Side-chain replacements in a minibinder against L-threonylcarbamoyladenylate synthase

The target was L-threonylcarbamoyladenylate synthase from Micromonosporaceae, possibly a single domain of the enzyme. Its binding site comprised several strands, a neighbouring helix and the surrounding loops.

Target sequence: MKLIRPDELPLAIEALEAGELVVVPTRRWYMICANACDHVACARIYAGKGRPRSKSLAYILPSLGAADERFIMTPAAIQLASDFWPGDLAMILRWRDSEYAEQHLSVGVPNALVTLDSGLLGQLAGRSRVPIVATTANLSDPSKAFGPADHSSRG

Starting binder, 80 residues: DFRERMEEQIENDPDLSDEEREELREEMEEVRRRILASLGLPPDADDFEVGDAEDAMDSVDFSDPDSANAVYWGFGRRRR

This is the structural model for those sequences.
């Protein structure tokens, strides 16, 4: 798993297509990214986070056109996408059909959290030949809710 | 109830200064207002909520068809 800098997008795309996980910085969080069609790579995210398969990963759109192609877009969703995408808006959207959902490792849940990101994550998705799913890289200590203060960062 | 919980989280976050808390509240109110305007809804509509996208990944029931079209904000927004 490799942290990606803005000038390393071609390397990140190559890694995702090869089945590797990449970490992309955003303004708020580091995001772990995978090729949505690579079931082994996505399974590694679920296993690494202890995330139940009933919870979808975030789907990062490559373009506005892909939204209507892959998801059911109500008039409200279309209006919001027109006014806010690319940007910080995210929507829970229903997959248009089960075949697209199955190809994107969301088979078993009809909905996904969907965004067209305006930053580095959006550039990755738009330039990649494969669809991108992502989740937050909150890996320091998932059990600290019971424990002492946060430990210092490690290199 | 969701709005009340969001306001309590902002108020009680120990990493935020008083100025940062007020700025975040104003930002979220502006976001909500812009979304309502985009939808053609009144700015005081109480039946519309905007949640945090990161919280949505943990709290939303993705198998429930009624979860569709819920709106969230915040990938990359709040880092200071």
């Amino acid at each position: 798993m490799k942290l990606i800098r803005p000038d390393e997008l071609p390397l990140a795309i190559e890694a995702l297509e090869a089945g590797e996980l990449v970490v992309v910085p955003t303004r708020r969080w580091y995001m772990i990214c995978a090729n949505a069609c690579d079931h082994v790579a996505c399974a590694r995210i679920y296993a690494g986070k202890g995330r139940p398969r009933s919870k979808s990963l975030a789907y990062i759109l490559p373009s506005l056109g892909a939204a209507d192609e892959r998801f059911i877009m109500t008039p409200a969703a279309i209006q919001l996408a027109s006014d806010f995408w690319p940007g910080d808006l995210a929507m829970i959207l229903r997959w248009r059909d089960s075949e697209y959902a199955e190809q994107h490792l969301s088979v078993g849940v009809p909905n996904a959290l969907v965004t067209l990101d305006s930053g580095l994550l959006g550039q990755l998705a738009g330039r990649s030949r494969v669809p991108i799913v992502a989740t937050t890289a909150n890996l320091s200590d998932p059990s600290k809710a019971f424990g002492p203060a946060d430990h210092s960062s490690r290199g | 109830d969701f709005r009340e919980r969001m306001e309590e989280q902002i108020e009680n976050d120990p990493d935020l200064s008083d100025e940062e808390r007020e700025e975040l509240r104003e930002e979220m109110e502006e976001v909500r207002r812009r979304i309502l305007a985009s939808l053609g809804l009144p700015p005081d509509a109480d039946d519309f909520e905007v949640g945090d996208a990161e919280d949505a990944m943990d709290s939303v029931d993705f198998s429930d068809p009624d979860s569709a079209n819920a709106v969230y904000w915040g990938f990359g927004r709040r880092r200071r």

All structures and binding outcomes described here were computed, not measured. Initially, the binder's second helix lay against target Ala76, Leu80, Asp83 and Phe84, its third helix reached target Trp29 and Leu113, and its strand paired with target Ala90 and Ile92. Each trial altered the incumbent, the best binder up to that point.

1. Replacing glycine 76 to alanine left predicted binding unchanged, and the starting design remained the incumbent. This loop glycine had only grazed target Arg28, and the alanine's added methyl found no lasting partner.

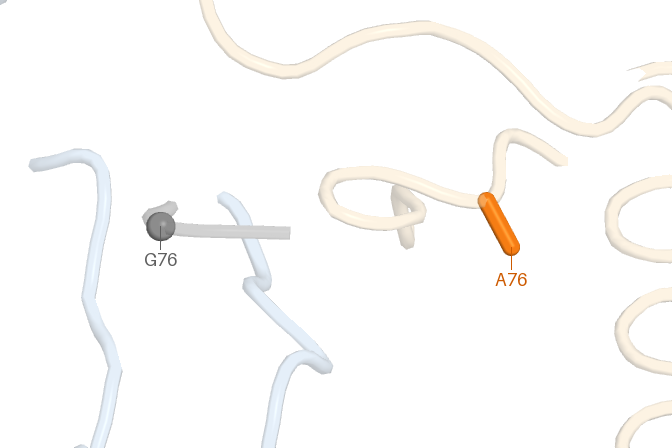
Glycine 76 to alanine, with the old binder laid onto the new pose and no target residue near enough to draw; close-ups show old side chains in gray, new ones in orange and target residues in blue. The close-ups each come from a single predicted structure, whose polar contacts are dashed; only those that persist from model to model count as bonds in the text.

2. Arginine 34 to aspartate with leucine 39 to aspartate was predicted to impair binding severely, and the pair was discarded. In the second helix, Arg34 had rested on target Phe84, and Leu39 on target Ala76 and Leu80. The variant could not be placed reliably. Short carboxylates probably suited this nonpolar surface poorly, although their separate effects were unresolved.

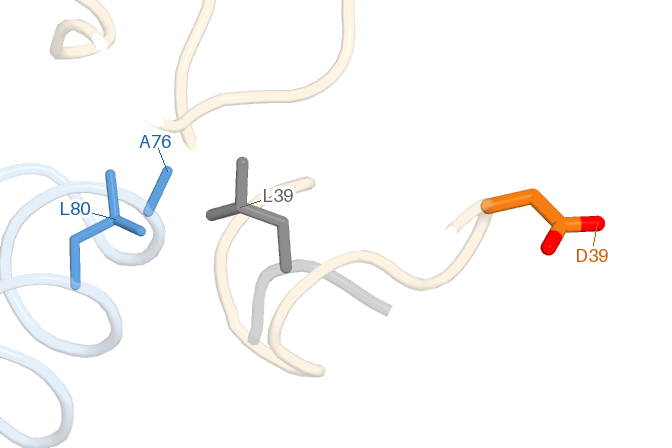
Leucine 39 to aspartate, with the variant laid onto the earlier pose beside target Ala76 and Leu80.

3. With alanine 70 to arginine, the modelled interface improved, giving a new incumbent. Both residues made the same strand-to-strand backbone hydrogen bond with target Ile92, so the local contacts did not explain the gain. Elsewhere, binder Ser38 reached target Phe84 and binder Ser67 engaged target Ile92 and Asn111, suggesting an indirect effect.

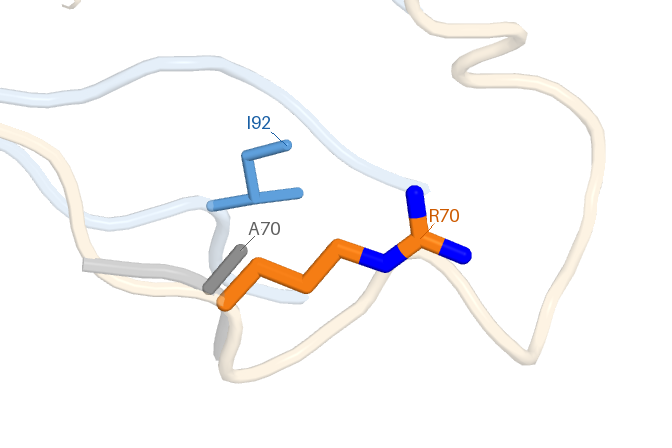
Alanine 70 to arginine, with target Ile92.

4. Tryptophan 73 to phenylalanine was expected to reduce affinity and was not kept. From the binder's strand, the indole had covered target Phe84, Asp88 and Leu89, whereas the smaller ring met Arg28 and Asp88. Losing its two hydrophobic partners was the likely cost, even though binder Ile35 and Val71 gained contact with target Leu89.

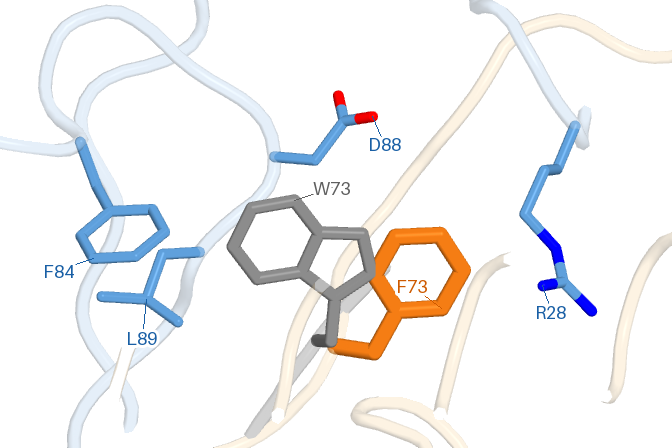
Tryptophan 73 to phenylalanine, with target Arg28, Phe84, Asp88 and Leu89.

5. The modelled interaction held steady after alanine 53 to valine, so the incumbent stood. Like alanine, valine at this third-helix position only brushed target Ala90 and Leu113. The salt bridge from binder Asp58 to target Arg51 disappeared without evident penalty.

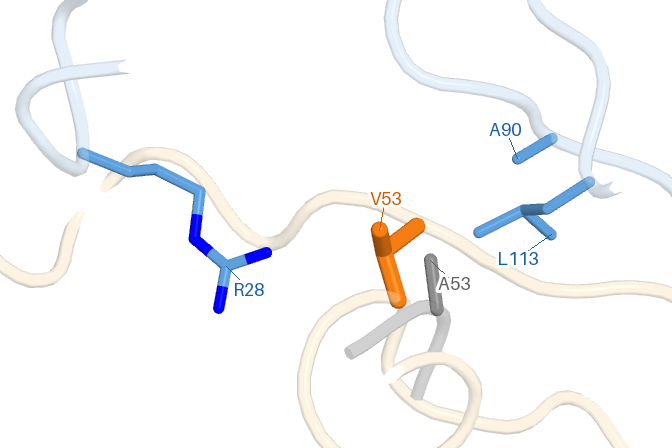
Alanine 53 to valine, with target Arg28, Ala90 and Leu113.

6. The variant carrying serine 38 to tyrosine was expected to be a much weaker binder and was dropped. Serine in the second helix had hydrogen-bonded to target Asp83 and touched Phe84. Tyrosine lost both interactions and lay against target Gln79, Leu80 and Asp83. The pose shifted and packing around the binder's strand loosened, suggesting that the ring was too bulky for the original fit.

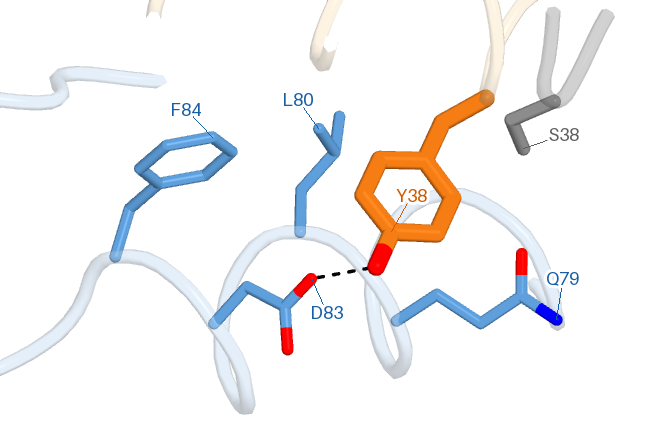
Serine 38 to tyrosine, with the old binder laid onto the new pose beside target Gln79, Leu80, Asp83 and Phe84.

7. Phenylalanine 62 to isoleucine made little difference to expected affinity, and phenylalanine stayed. This loop residue gave up packing against target Ile92, Ala112 and Leu113, kept Ser56 and Asn111, and added Gly108. Backbone hydrogen bonds to target Asn111 may have offset the lost hydrophobic contact.

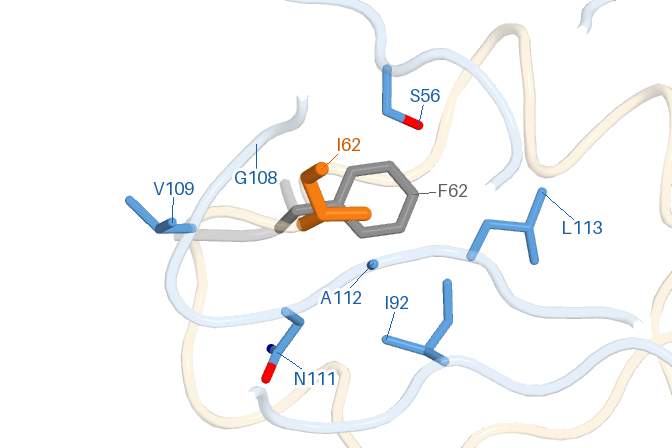
Phenylalanine 62 to isoleucine, with target Ser56, Ile92, Gly108, Val109, Asn111, Ala112 and Leu113.

8. Glycine 74 to aspartate was predicted to improve binding and was carried forward. Just beyond the binder's strand, the residue kept its backbone pairing with target Asp88, began to pack against it, and added a backbone hydrogen bond with target Arg28. These gains apparently outweighed the proximity of two negative charges, which the arginine may have tempered.

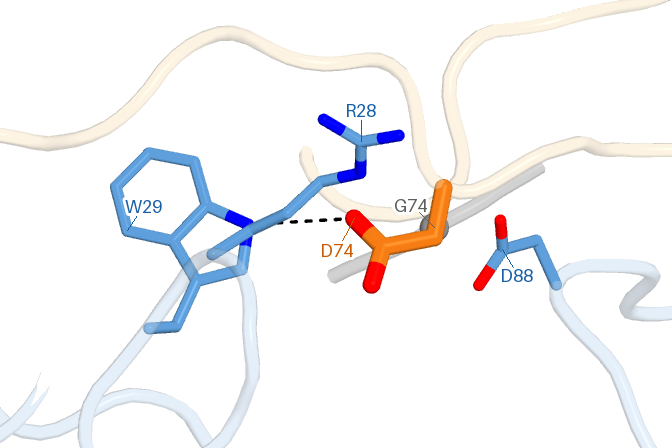
Glycine 74 to aspartate, with target Arg28, Trp29 and Asp88.

9. Together, leucine 39 to glutamate and tyrosine 72 to leucine left the modelled interface about as good as before, and neither was adopted. Glu39 still lay on target Ala76 and Leu80, perhaps through its methylene groups. In the binder's strand, Leu72 preserved the backbone bond to target Ala90 and the packing on Ala90 and Ile92, while also reaching Leu113.

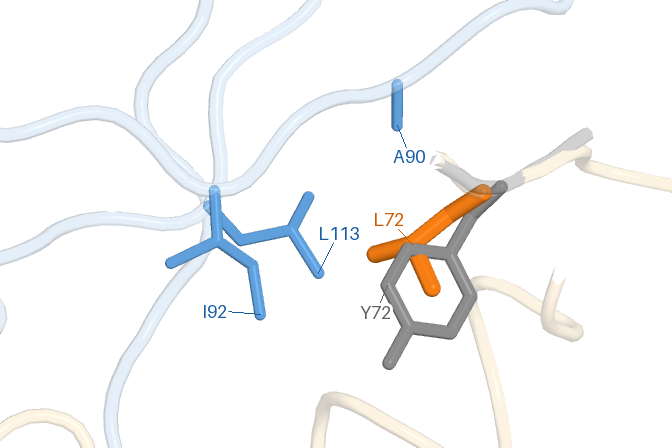
Tyrosine 72 to leucine, with target Ala90, Ile92 and Leu113.

10. Glutamate 27 to phenylalanine, combined with phenylalanine 75 to isoleucine, had no appreciable effect on predicted binding, leaving the incumbent in place. Position 27 in the second helix lost its salt bridge to target Arg28, and loop position 75 lost a backbone hydrogen bond with the same residue. Neither link appeared essential.

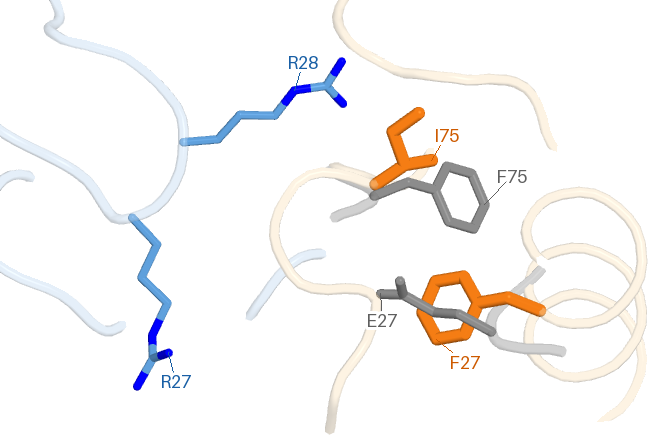
Phenylalanine 75 to isoleucine and glutamate 27 to phenylalanine, with target Arg27 and Arg28.

11. Expected affinity stayed level with arginine 78 to phenylalanine, which was not retained. The arginine in the binder's tail had only skimmed target Arg28 and Trp29, and phenylalanine made no stable contact, consistent with a peripheral position.

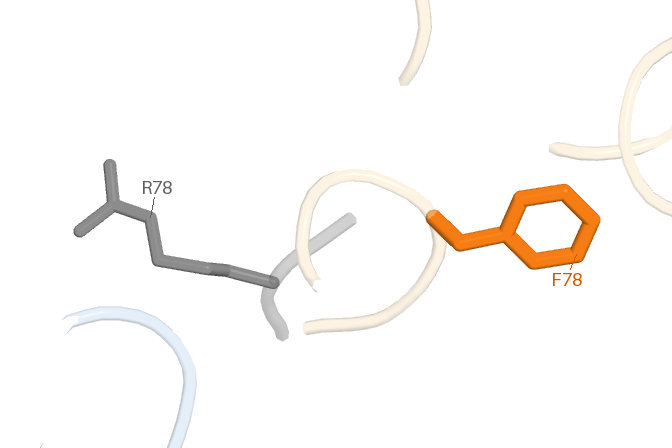
Arginine 78 to phenylalanine, with the old binder laid onto the new pose and no target residue near enough to draw.

12. After alanine 56 to isoleucine, the modelled interface deteriorated sharply, and alanine was kept. Its methyl, on the third helix, had sat against target Leu113. Isoleucine contacted target Ile92 instead, and binder Tyr72 lost its packing on target Ala90. The branched side chain probably crowded the region where the binder's helix and strand met the target.

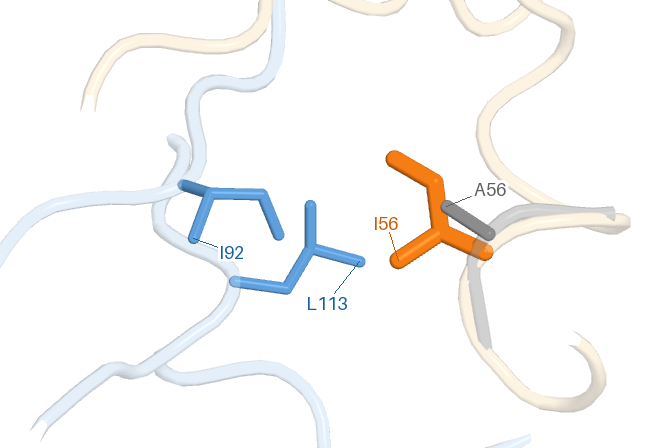
Alanine 56 to isoleucine, with target Ile92 and Leu113.

13. Alanine 53 to isoleucine with serine 67 to alanine was expected to enhance affinity, and this variant became the incumbent. Ile53 packed against target Trp29, Ala90 and Leu113, a surface that alanine and valine had scarcely reached. Loop position 67 exchanged a hydrogen bond to target Asn111 for packing on Ile92. Added hydrophobic contact plausibly explained the gain, but neither replacement was tested alone.

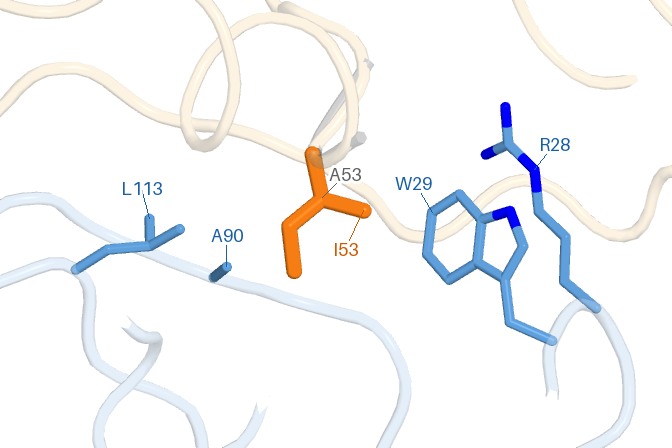
Alanine 53 to isoleucine, with target Arg28, Trp29, Ala90 and Leu113.

14. Methionine 57 to glutamate was predicted to be roughly neutral, so methionine remained. This third-helix position kept its backbone hydrogen bond with target Arg51. It traded packing on target Trp29 and Thr136 for packing and a hydrogen bond at Thr135, apparently an even exchange.

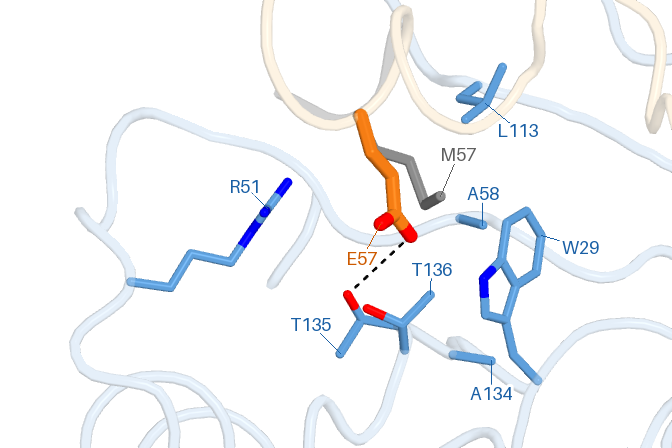
Methionine 57 to glutamate, with target residues including Trp29, Arg51, Thr135 and Thr136.

15. With serine 38 to methionine and glutamate 54 to glycine, the modelled interaction got weaker, and both were set aside. Met38 still touched target Asp83 and Phe84 but replaced the hydrogen bond to Asp83 with a backbone bond involving Gln79. In the third helix, Gly54 forfeited a salt bridge to target Arg28 and most contact with Trp29, and glycine also tends to destabilize helices. Either replacement could have been responsible.

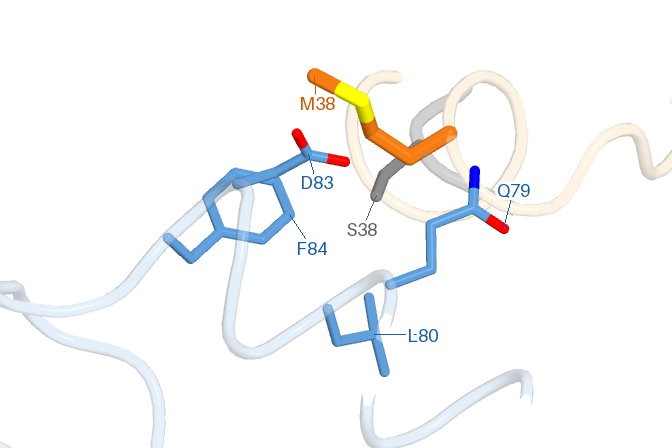
Serine 38 to methionine, with target Gln79, Leu80, Asp83 and Phe84.

16. Serine 59 to asparagine left predicted binding essentially as it was and was not taken up. Neither residue at this third-helix position held a persistent contact with the target.

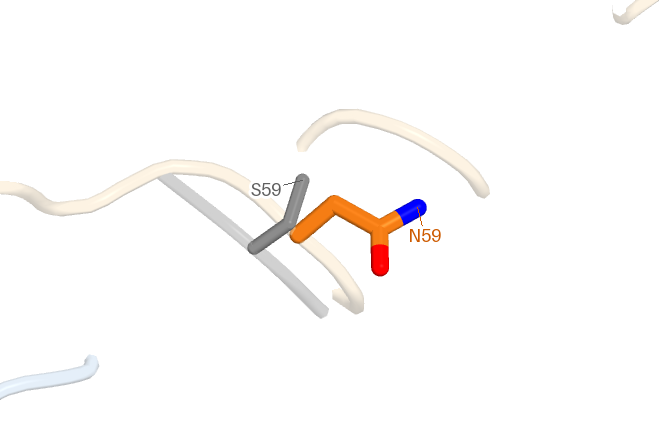
Serine 59 to asparagine, with no target residue near enough to draw.

The best design combined alanine 53 to isoleucine, serine 67 to alanine, alanine 70 to arginine and glycine 74 to aspartate. It was expected to be a far stronger binder than the starting design, and its interface was predicted with confidence.

Final binder: DFRERMEEQIENDPDLSDEEREELREEMEEVRRRILASLGLPPDADDFEVGDIEDAMDSVDFSDPDAANRVYWDFGRRRR

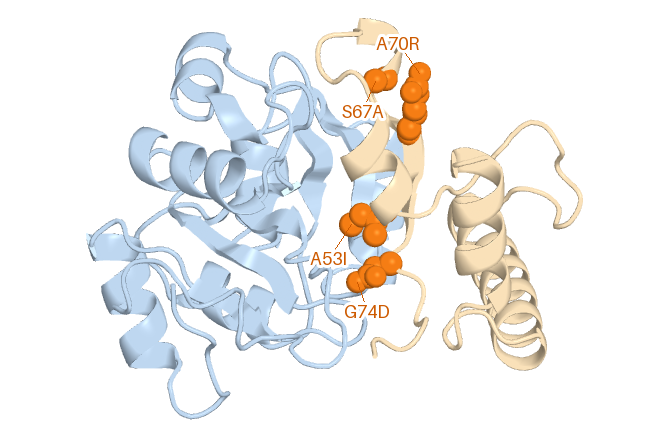
The whole final complex, with the target in pale blue, the binder in pale orange and side chains that differ from the start as orange spheres.

Overall, the predictions favored a binder strand paired with target Ala90 and Ile92, flanked by closely fitted hydrophobic contacts. Along that part of the binder, they preferred tryptophan at 73 to cover target Phe84 and Leu89, aspartate at 74 beside target Arg28, and, for unclear reasons, arginine at 70. In the third helix, they favored a small residue at 56 against target Leu113, and isoleucine at 53 reaching target Trp29, Ala90 and Leu113, at least alongside alanine at loop position 67. In the second helix, they favored a small hydrogen-bonding serine at 38 facing target Asp83.

Binder positions 57 and 62 contacted the target but tolerated the alternatives tried, while replacements at 59, 76 and 78 offered nothing. The predictions argued against bulk at 38 or 56, a smaller ring at 73, paired aspartates at 34 and 39, and methionine at 38 combined with glycine at 54.